Mutating a minibinder against a Heligmosomoides polygyrus Sushi domain protein

The surface this binder covered on the Sushi domain-containing protein from Heligmosomoides polygyrus combined a largely hydrophobic N-terminal helix with neighbouring strands and loops. The binder, 65 residues long, met it with an N-terminal loop and its second and third helices. Nothing was measured experimentally: all structures and binding effects were computational predictions.

Target sequence: MLQLLFVLKEVVTALFNVSDCDPPSIKGVRHLRFDKEPVNGKYPLHTTAEAGLCGYGFRLRDGLSFAICVDGQWTEFGRCPYDCRLSDLLKMNFTDPEPFPNRGDVSDSREHATQARAFCTRGEGPTARRVPHYFNCEDGTWSDYDRHNRC

Starting binder: MRNLTVSEDELNDIAEVAPNLPPDLRRIAYMYLLYVIAKQFPEASDAEIRRTARELLRELERELA

This is the structural model for those sequences.
């Protein structure tokens, strides 16, 4: 009860503050839809913004698909899935990271739901072998789902 | 992984929850309540968030009466 009363007080305070908002910004969303038109480059108090899909049809995560102009600021949207970096596979003690399949694009940034390959060494001495491991980019983190395994 | 949205049917249903609030204020208050509740209770389900927002919208109507 006391937590909910605190929430209600916060809402009342924010709803009756009277400041317009600058245009909102969100990375990775293809478009925003607004229920009010801007005036002199600012959105009126209580304008709502709805975010469309992220790239490749992915939905926002970890939040709401909308935001509201209250108290001169937008409430927080969710976010699109994060890209991964091939260079992070080096920090995970793999070598020679590359996109999988490798189509010649050498950029470090890899989009969510794409794959990479990197290598580790199994064994020691003259019988050591270079072993491939395969990874999915899962929202900014490489997931090693190829369980043949061990380095 | 939360992707909370608001449908027009849902916004029509809150007219029965708080009929004495002006429609624009009712809509915005509900949407802002969804935001605040979701932020303060990150483990709550979407259903719990919506139910709590309806309860607080009713309380808001009483406070403004």
């Amino acid at each position: 009860m006391l937590q909910l009363l605190f929430v209600l007080k916060e809402v009342v305070t924010a709803l009756f503050n009277v400041s317009d908002c600058d245009p909102p910004s969100i990375k990775g969303v293809r478009h925003l839809r607004f229920d009010k038109e801007p005036v002199n480059g600012k959105y009126p108090l209580h304008t709502t913004a709805e975010a469309g899909l992220c790239g490749y049809g992915f939905r926002l995560r970890d939040g709401l698909s909308f935001a509201i102009c209250v108290d001169g600021q937008w409430t927080e949207f969710g976010r699109c899935p994060y890209d991964c970096r091939l260079s992070d596979l080096l920090k995970m003690n793999f070598t020679d990271p590359e996109p999988f399949p490798n189509r010649g694009d050498v950029s470090d940034s890899r989009e969510h739901a794409t794959q990479a390959r990197a290598f580790c060494t199994r064994g020691e001495g003259p019988t050591a072998r270079r072993v491939p491991h395969y990874f999915n980019c899962e929202d900014g983190t490489w997931s090693d789902y190829d369980r043949h395994n061990r380095c | 992984m939360r992707n909370l949205t608001v449908s027009e049917d849902e916004l029509n249903d809150i007219a029965e929850v708080a009929p004495n609030l002006p429609p624009d204020l009712r809509r915005i208050a509900y949407m802002y309540l969804l935001y605040v509740i979701a932020k303060q209770f990150p483990e709550a389900s979407d259903a719990e968030i919506r139910r709590t927002a309806r309860e607080l919208l009713r309380e808001l109507e009483r406070e403004l009466a």

Each mutant was made from, and compared with, the best design so far, called the current lead. Mutations always refer to the binder.

1. Q40→M/L64→M. Binder Q40 in helix 2 grazed target F6 and V7, while binder L64 in helix 3 rested against target F16. By the model's reckoning, this mutant bound about as well as the current lead. M40 settled against F6 and V7, but M64 only brushed F16, so a gain and a loss may have cancelled. Neither mutation was kept.

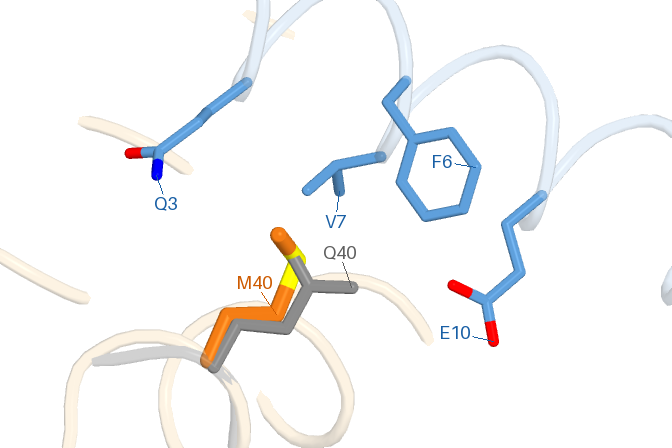
Q40→M beside target Q3, F6, V7 and E10, with the old side chain gray, the new one orange and target residues blue, as in all close-ups. In every panel, a dashed line is a polar contact in that particular model; some don't hold up in repeat predictions, and the text doesn't count them.

2. E59→Q. This helix 3 glutamate lay just within reach of target L8. Removing its charge left the predicted grip essentially unchanged, and the lead stood. Q59 made fuller contact with L8, while binder L64 lost target F16. A polar amide probably had little to offer a leucine.

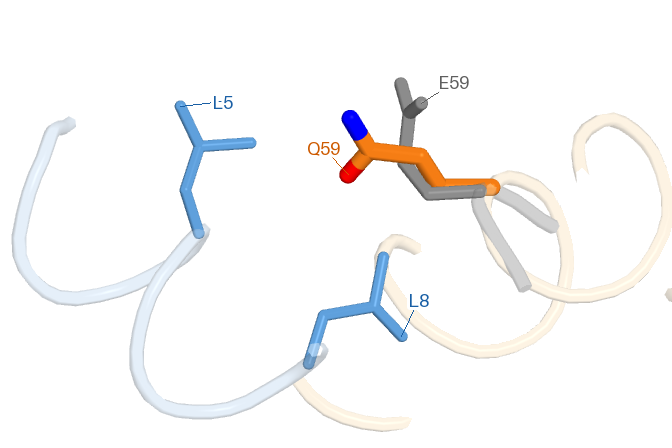
E59→Q with target L5 and L8.

3. L33→F. Binder L33 in helix 2 sat against target V11. Predicted binding stayed put, so leucine remained. The ring reached target L8 as well as V11, suggesting room for a larger hydrophobe but little reward for it.

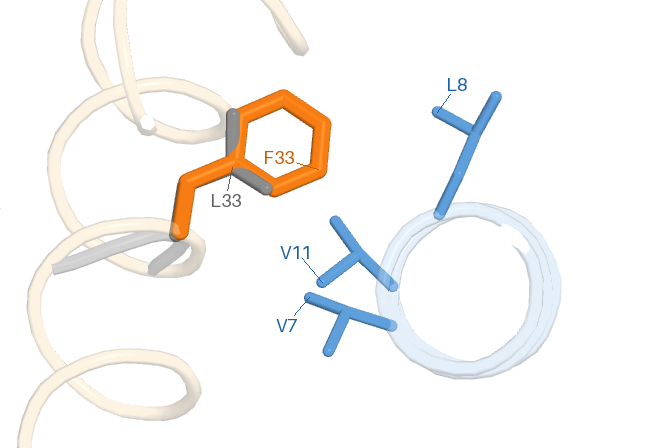
L33→F with target V7, L8 and V11.

4. L60→M. In helix 3, binder L60 touched target L8. The model rated this mutant level with the lead, and it was set aside. Flexible methionine spread across target L8, V11, V12 and L15, while binder L4 lost a hydrogen bond to target S65. Wider contact did not by itself mean better predicted binding.

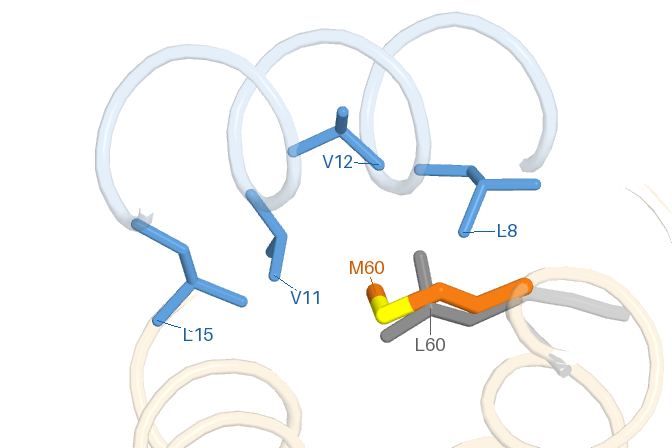
L60→M with target L8, V11, V12 and L15.

5. Q40→E/F41→R. Binder Q40 skimmed target F6 and V7, and F41, in the following loop, leaned on target Q3. Adding both charges left the computed hold about the same, and neither was kept. E40 touched target L2 and sat near the like-charged E10, while R41 found no lasting partner. Tolerance of both suggested that this edge contributed little.

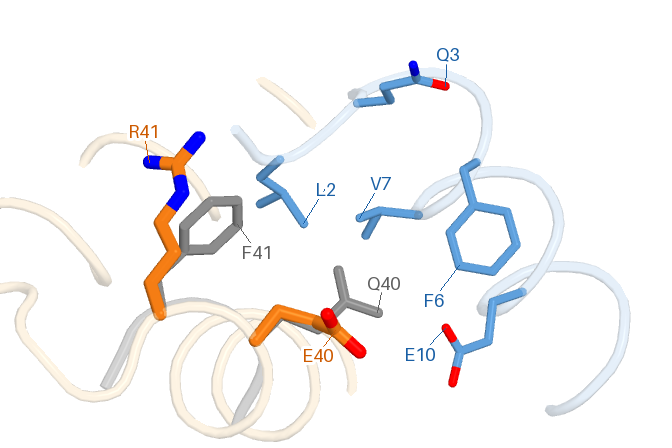
Q40→E/F41→R with target L2, Q3, F6, V7 and E10.

6. K39→R. This helix 2 lysine made only glancing contact with target E76. Modelled binding held steady, and lysine stayed. Arginine formed a salt bridge with target E10, perhaps too exposed to water to pay. Another bridge, from binder R27 to target D35, appeared here and in several earlier mutants, also without predicted benefit.

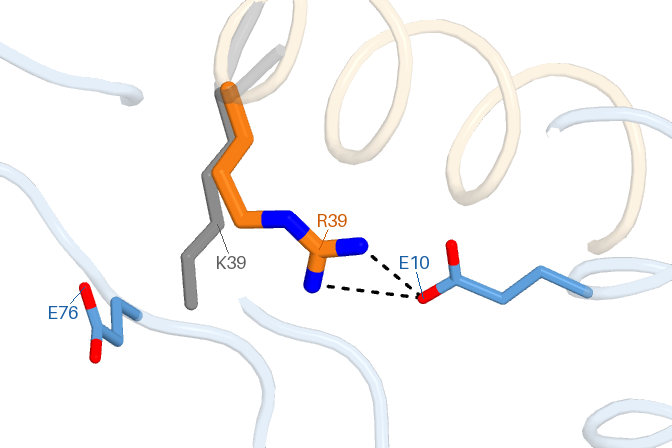
K39→R with target E10 and E76.

7. R2→L. Binder R2, in the N-terminal loop, made backbone-to-backbone hydrogen bonds with target D62 and G63. The leucine mutant was predicted to match the lead and was not retained. The same bonds persisted, as was reasonable for interactions that did not use the side chain.

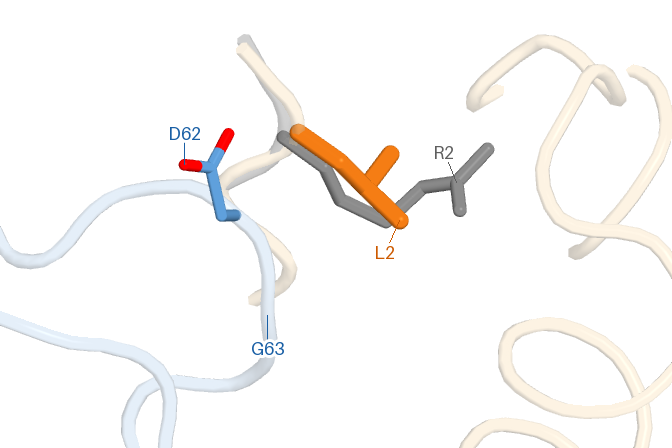
R2→L with target D62 and G63.

8. A38→F. The small alanine in helix 2 scarcely reached target L64. Grafting in phenylalanine improved the predicted grip, and this became the current lead. The ring lay against target G63 and L64, probably covering loop surface that a methyl group left open; glycine, lacking a side chain, allows a close approach. The gain came although binder L4 lost a hydrogen bond to target S65 and binder L64 lost target F16.

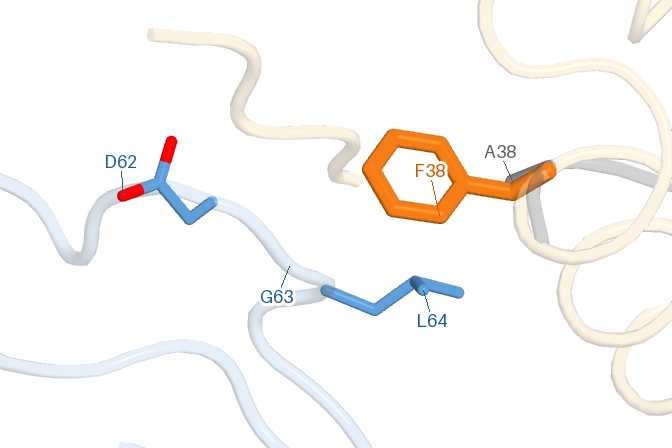
A38→F with target D62, G63 and L64.

9. N3→V. Binder N3, in the N-terminal loop, rested on target L60. Computed binding hardly moved, so the lead was unchanged. Valine added contacts with target L64 and S65, and binder L64 regained target F16. A branched hydrophobe seemed to fit here without being enough on its own.

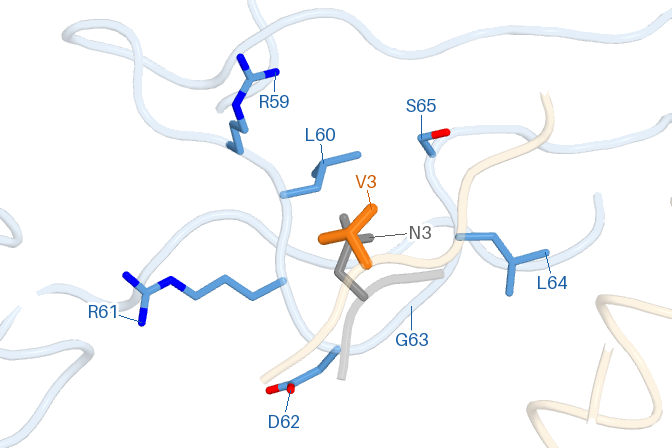
N3→V with the target loop from R59 to S65.

10. L34→A/K39→R. In the current lead, helix 2 residue L34 lay against target F66, and K39 formed a salt bridge with target E76. The model judged this mutant a weaker binder, and it was dropped. Neither new side chain kept a stable target contact. The earlier tolerance of K39→R cast suspicion on the shortened L34, but that lead had lacked the E76 bridge, so either loss could have mattered.

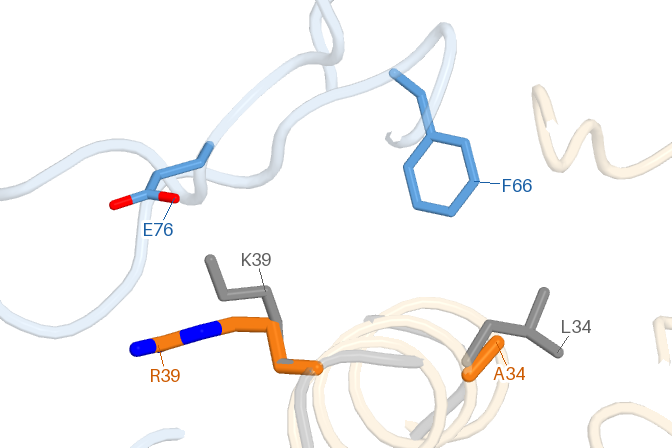
L34→A/K39→R with target F66 and E76.

11. L4→V/L33→K. Binder L4 paired its backbone with target G63 and S65 and touched target L64, while binder L33 covered target V11. Together the mutations greatly loosened the predicted grip and were discarded. The model could not place the binder reliably, so no new contacts could be read. A charge against the hydrophobic helix was a plausible cause, as was a shorter, branched residue in the paired loop, but the two were not separated.

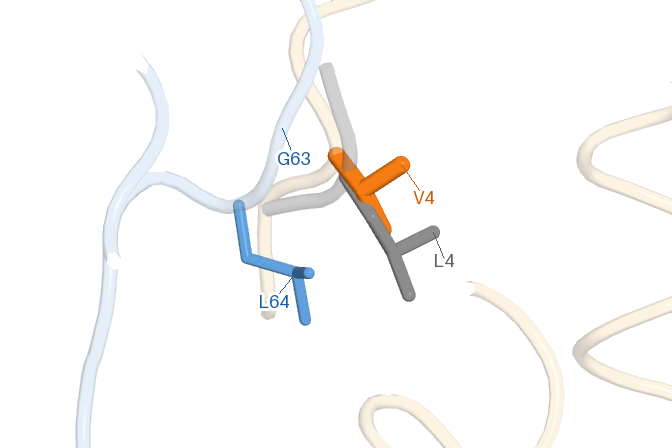
L4→V with target G63 and L64.

12. R2→N/N3→V. Binder R2 hydrogen-bonded through its backbone to target D62 and G63, and N3 touched target L60. Predicted binding went up, making this the current lead. V3 contacted target L60, L64 and S65, while N2 only brushed D62 and G63. Since N3→V alone had made the same contacts without a gain, the benefit apparently needed N2, by itself or in combination. The contacts did not explain why.

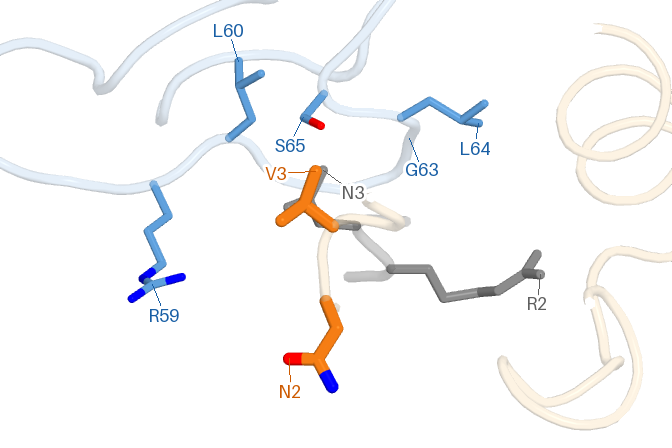
R2→N/N3→V with target R59, L60, G63, L64 and S65.

13. F38→M. Binder F38 now covered target D62, G63 and L64. By the model's estimate, methionine served about equally well, and phenylalanine stayed. M38 kept G63 and L64, suggesting that nonpolar bulk mattered more than aromaticity. Binder L34 also slipped off target F66 without evident cost, a caution against blaming that contact alone in mutant 10.

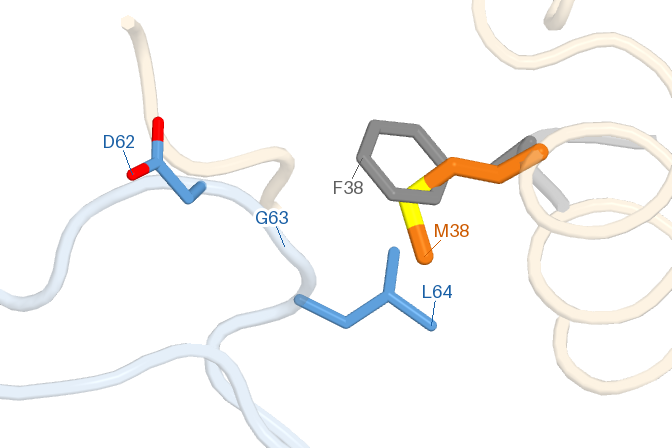
F38→M with target D62, G63 and L64.

14. V6→Y/Y35→N. Binder V6, in the N-terminal loop, touched target F66, and Y35 in helix 2 lay across target L64, T75 and E76. This pair loosened the modelled hold and was not kept. Y6 retained F66 and hydrogen-bonded to target E50; N35 retained L64 and T75 and hydrogen-bonded to the E76 backbone. The new bonds may not have repaid the loss of a broad ring at 35 or crowding at 6, though neither mutation was tested alone.

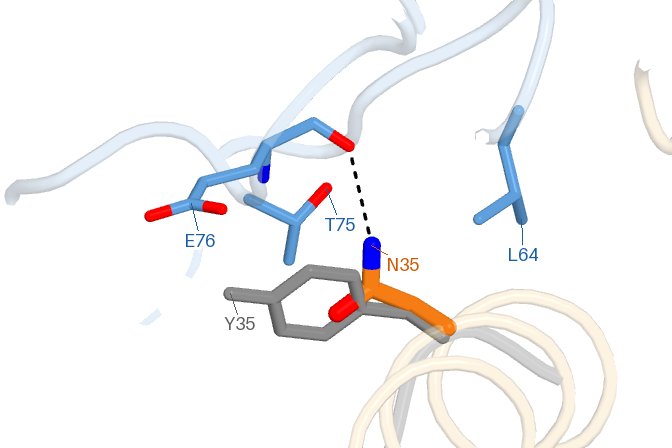
Y35→N with target L64, T75 and E76.

15. I37→V. This helix 2 isoleucine had only marginal contact with target V7. Computed binding rose, and the mutant became the current lead. V37 had no persistent target contact, but binder N2 gained a backbone hydrogen bond with target G63, binder L25 reached target F16, and binder Y32 reached target L15. Other contacts lapsed, including binder F41 with target Q3. Trimming the side chain may have let the binder seat differently, an indirect effect at most.

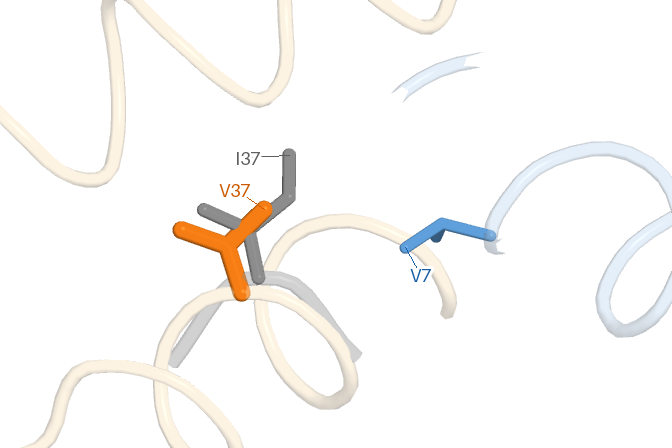
I37→V with target V7.

16. I28→S/L33→M. In helix 2, binder I28 rested on target H46 and L33 on target V11. The model ranked this mutant a weaker binder than the lead, which stood. Both new residues kept those partners, but contacts vanished between binder L25 and target F16, binder F38 and target D62, and binder L60 and target L8. Small, polar serine may have supported the interface poorly, although methionine could not be cleared.

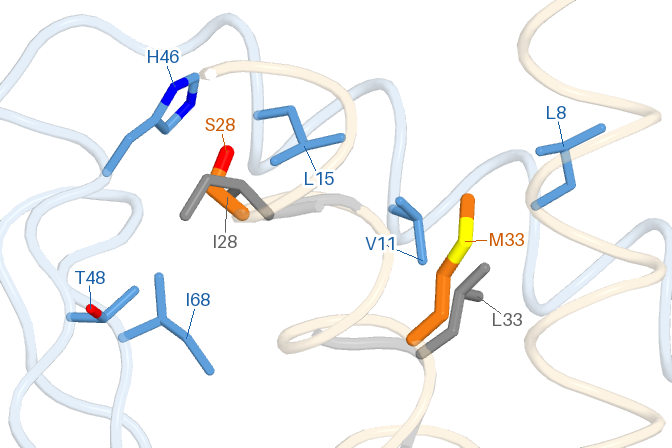
I28→S/L33→M with target L8, V11, L15, H46, T48 and I68.

17. F38→K. Binder F38 lay over target D62, G63 and L64. Putting lysine there weakened the predicted grip, so phenylalanine remained. K38 still touched G63 and L64 but formed no salt bridge with D62, and binder N2 lost its backbone bond to G63. Since similarly long methionine had been tolerated, the likely problem was an unpaired charge at a site favouring nonpolar bulk.

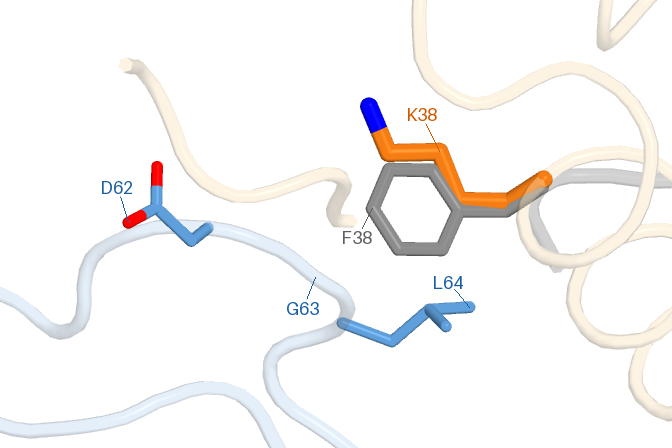
F38→K with target D62, G63 and L64.

The best design overall was mutant 15, carrying R2→N/N3→V/I37→V/A38→F. It was predicted to bind far better than the start, with a confidently modelled interface.

Final binder: MNVLTVSEDELNDIAEVAPNLPPDLRRIAYMYLLYVVFKQFPEASDAEIRRTARELLRELERELA

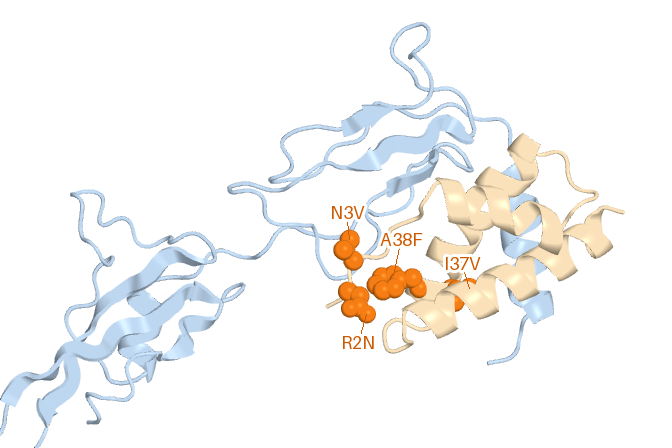
The whole final complex, with the target pale blue, the binder pale orange and side chains differing from the start as orange spheres.

The predictions favoured a binder that paired the backbone of positions 2 and 4 with target D62, G63 and S65, and covered the same loop with a large nonpolar side chain at 38, either phenylalanine or methionine. Asparagine 2 with valine 3 helped as a pair, and valine was preferred to isoleucine at 37.

The rest of the interface was mostly hydrophobic. Binder L25, Y32, L33, L56, L60 and L64 lined the target helix; V6, M31 and L34 met target F66; I28 met target H46; and Y35 and K39 met target E76, the lysine through a salt bridge. Enlarging 33, lengthening 60 or changing the charge at 40, 41 or 59 brought no predicted gain.

The clearest things to avoid were alanine or lysine at 38. The costly double mutants, above all L4→V/L33→K, also argued for keeping leucine at 4 and 33 and for not shrinking I28, L34 or Y35, although those individual contributions remained unresolved.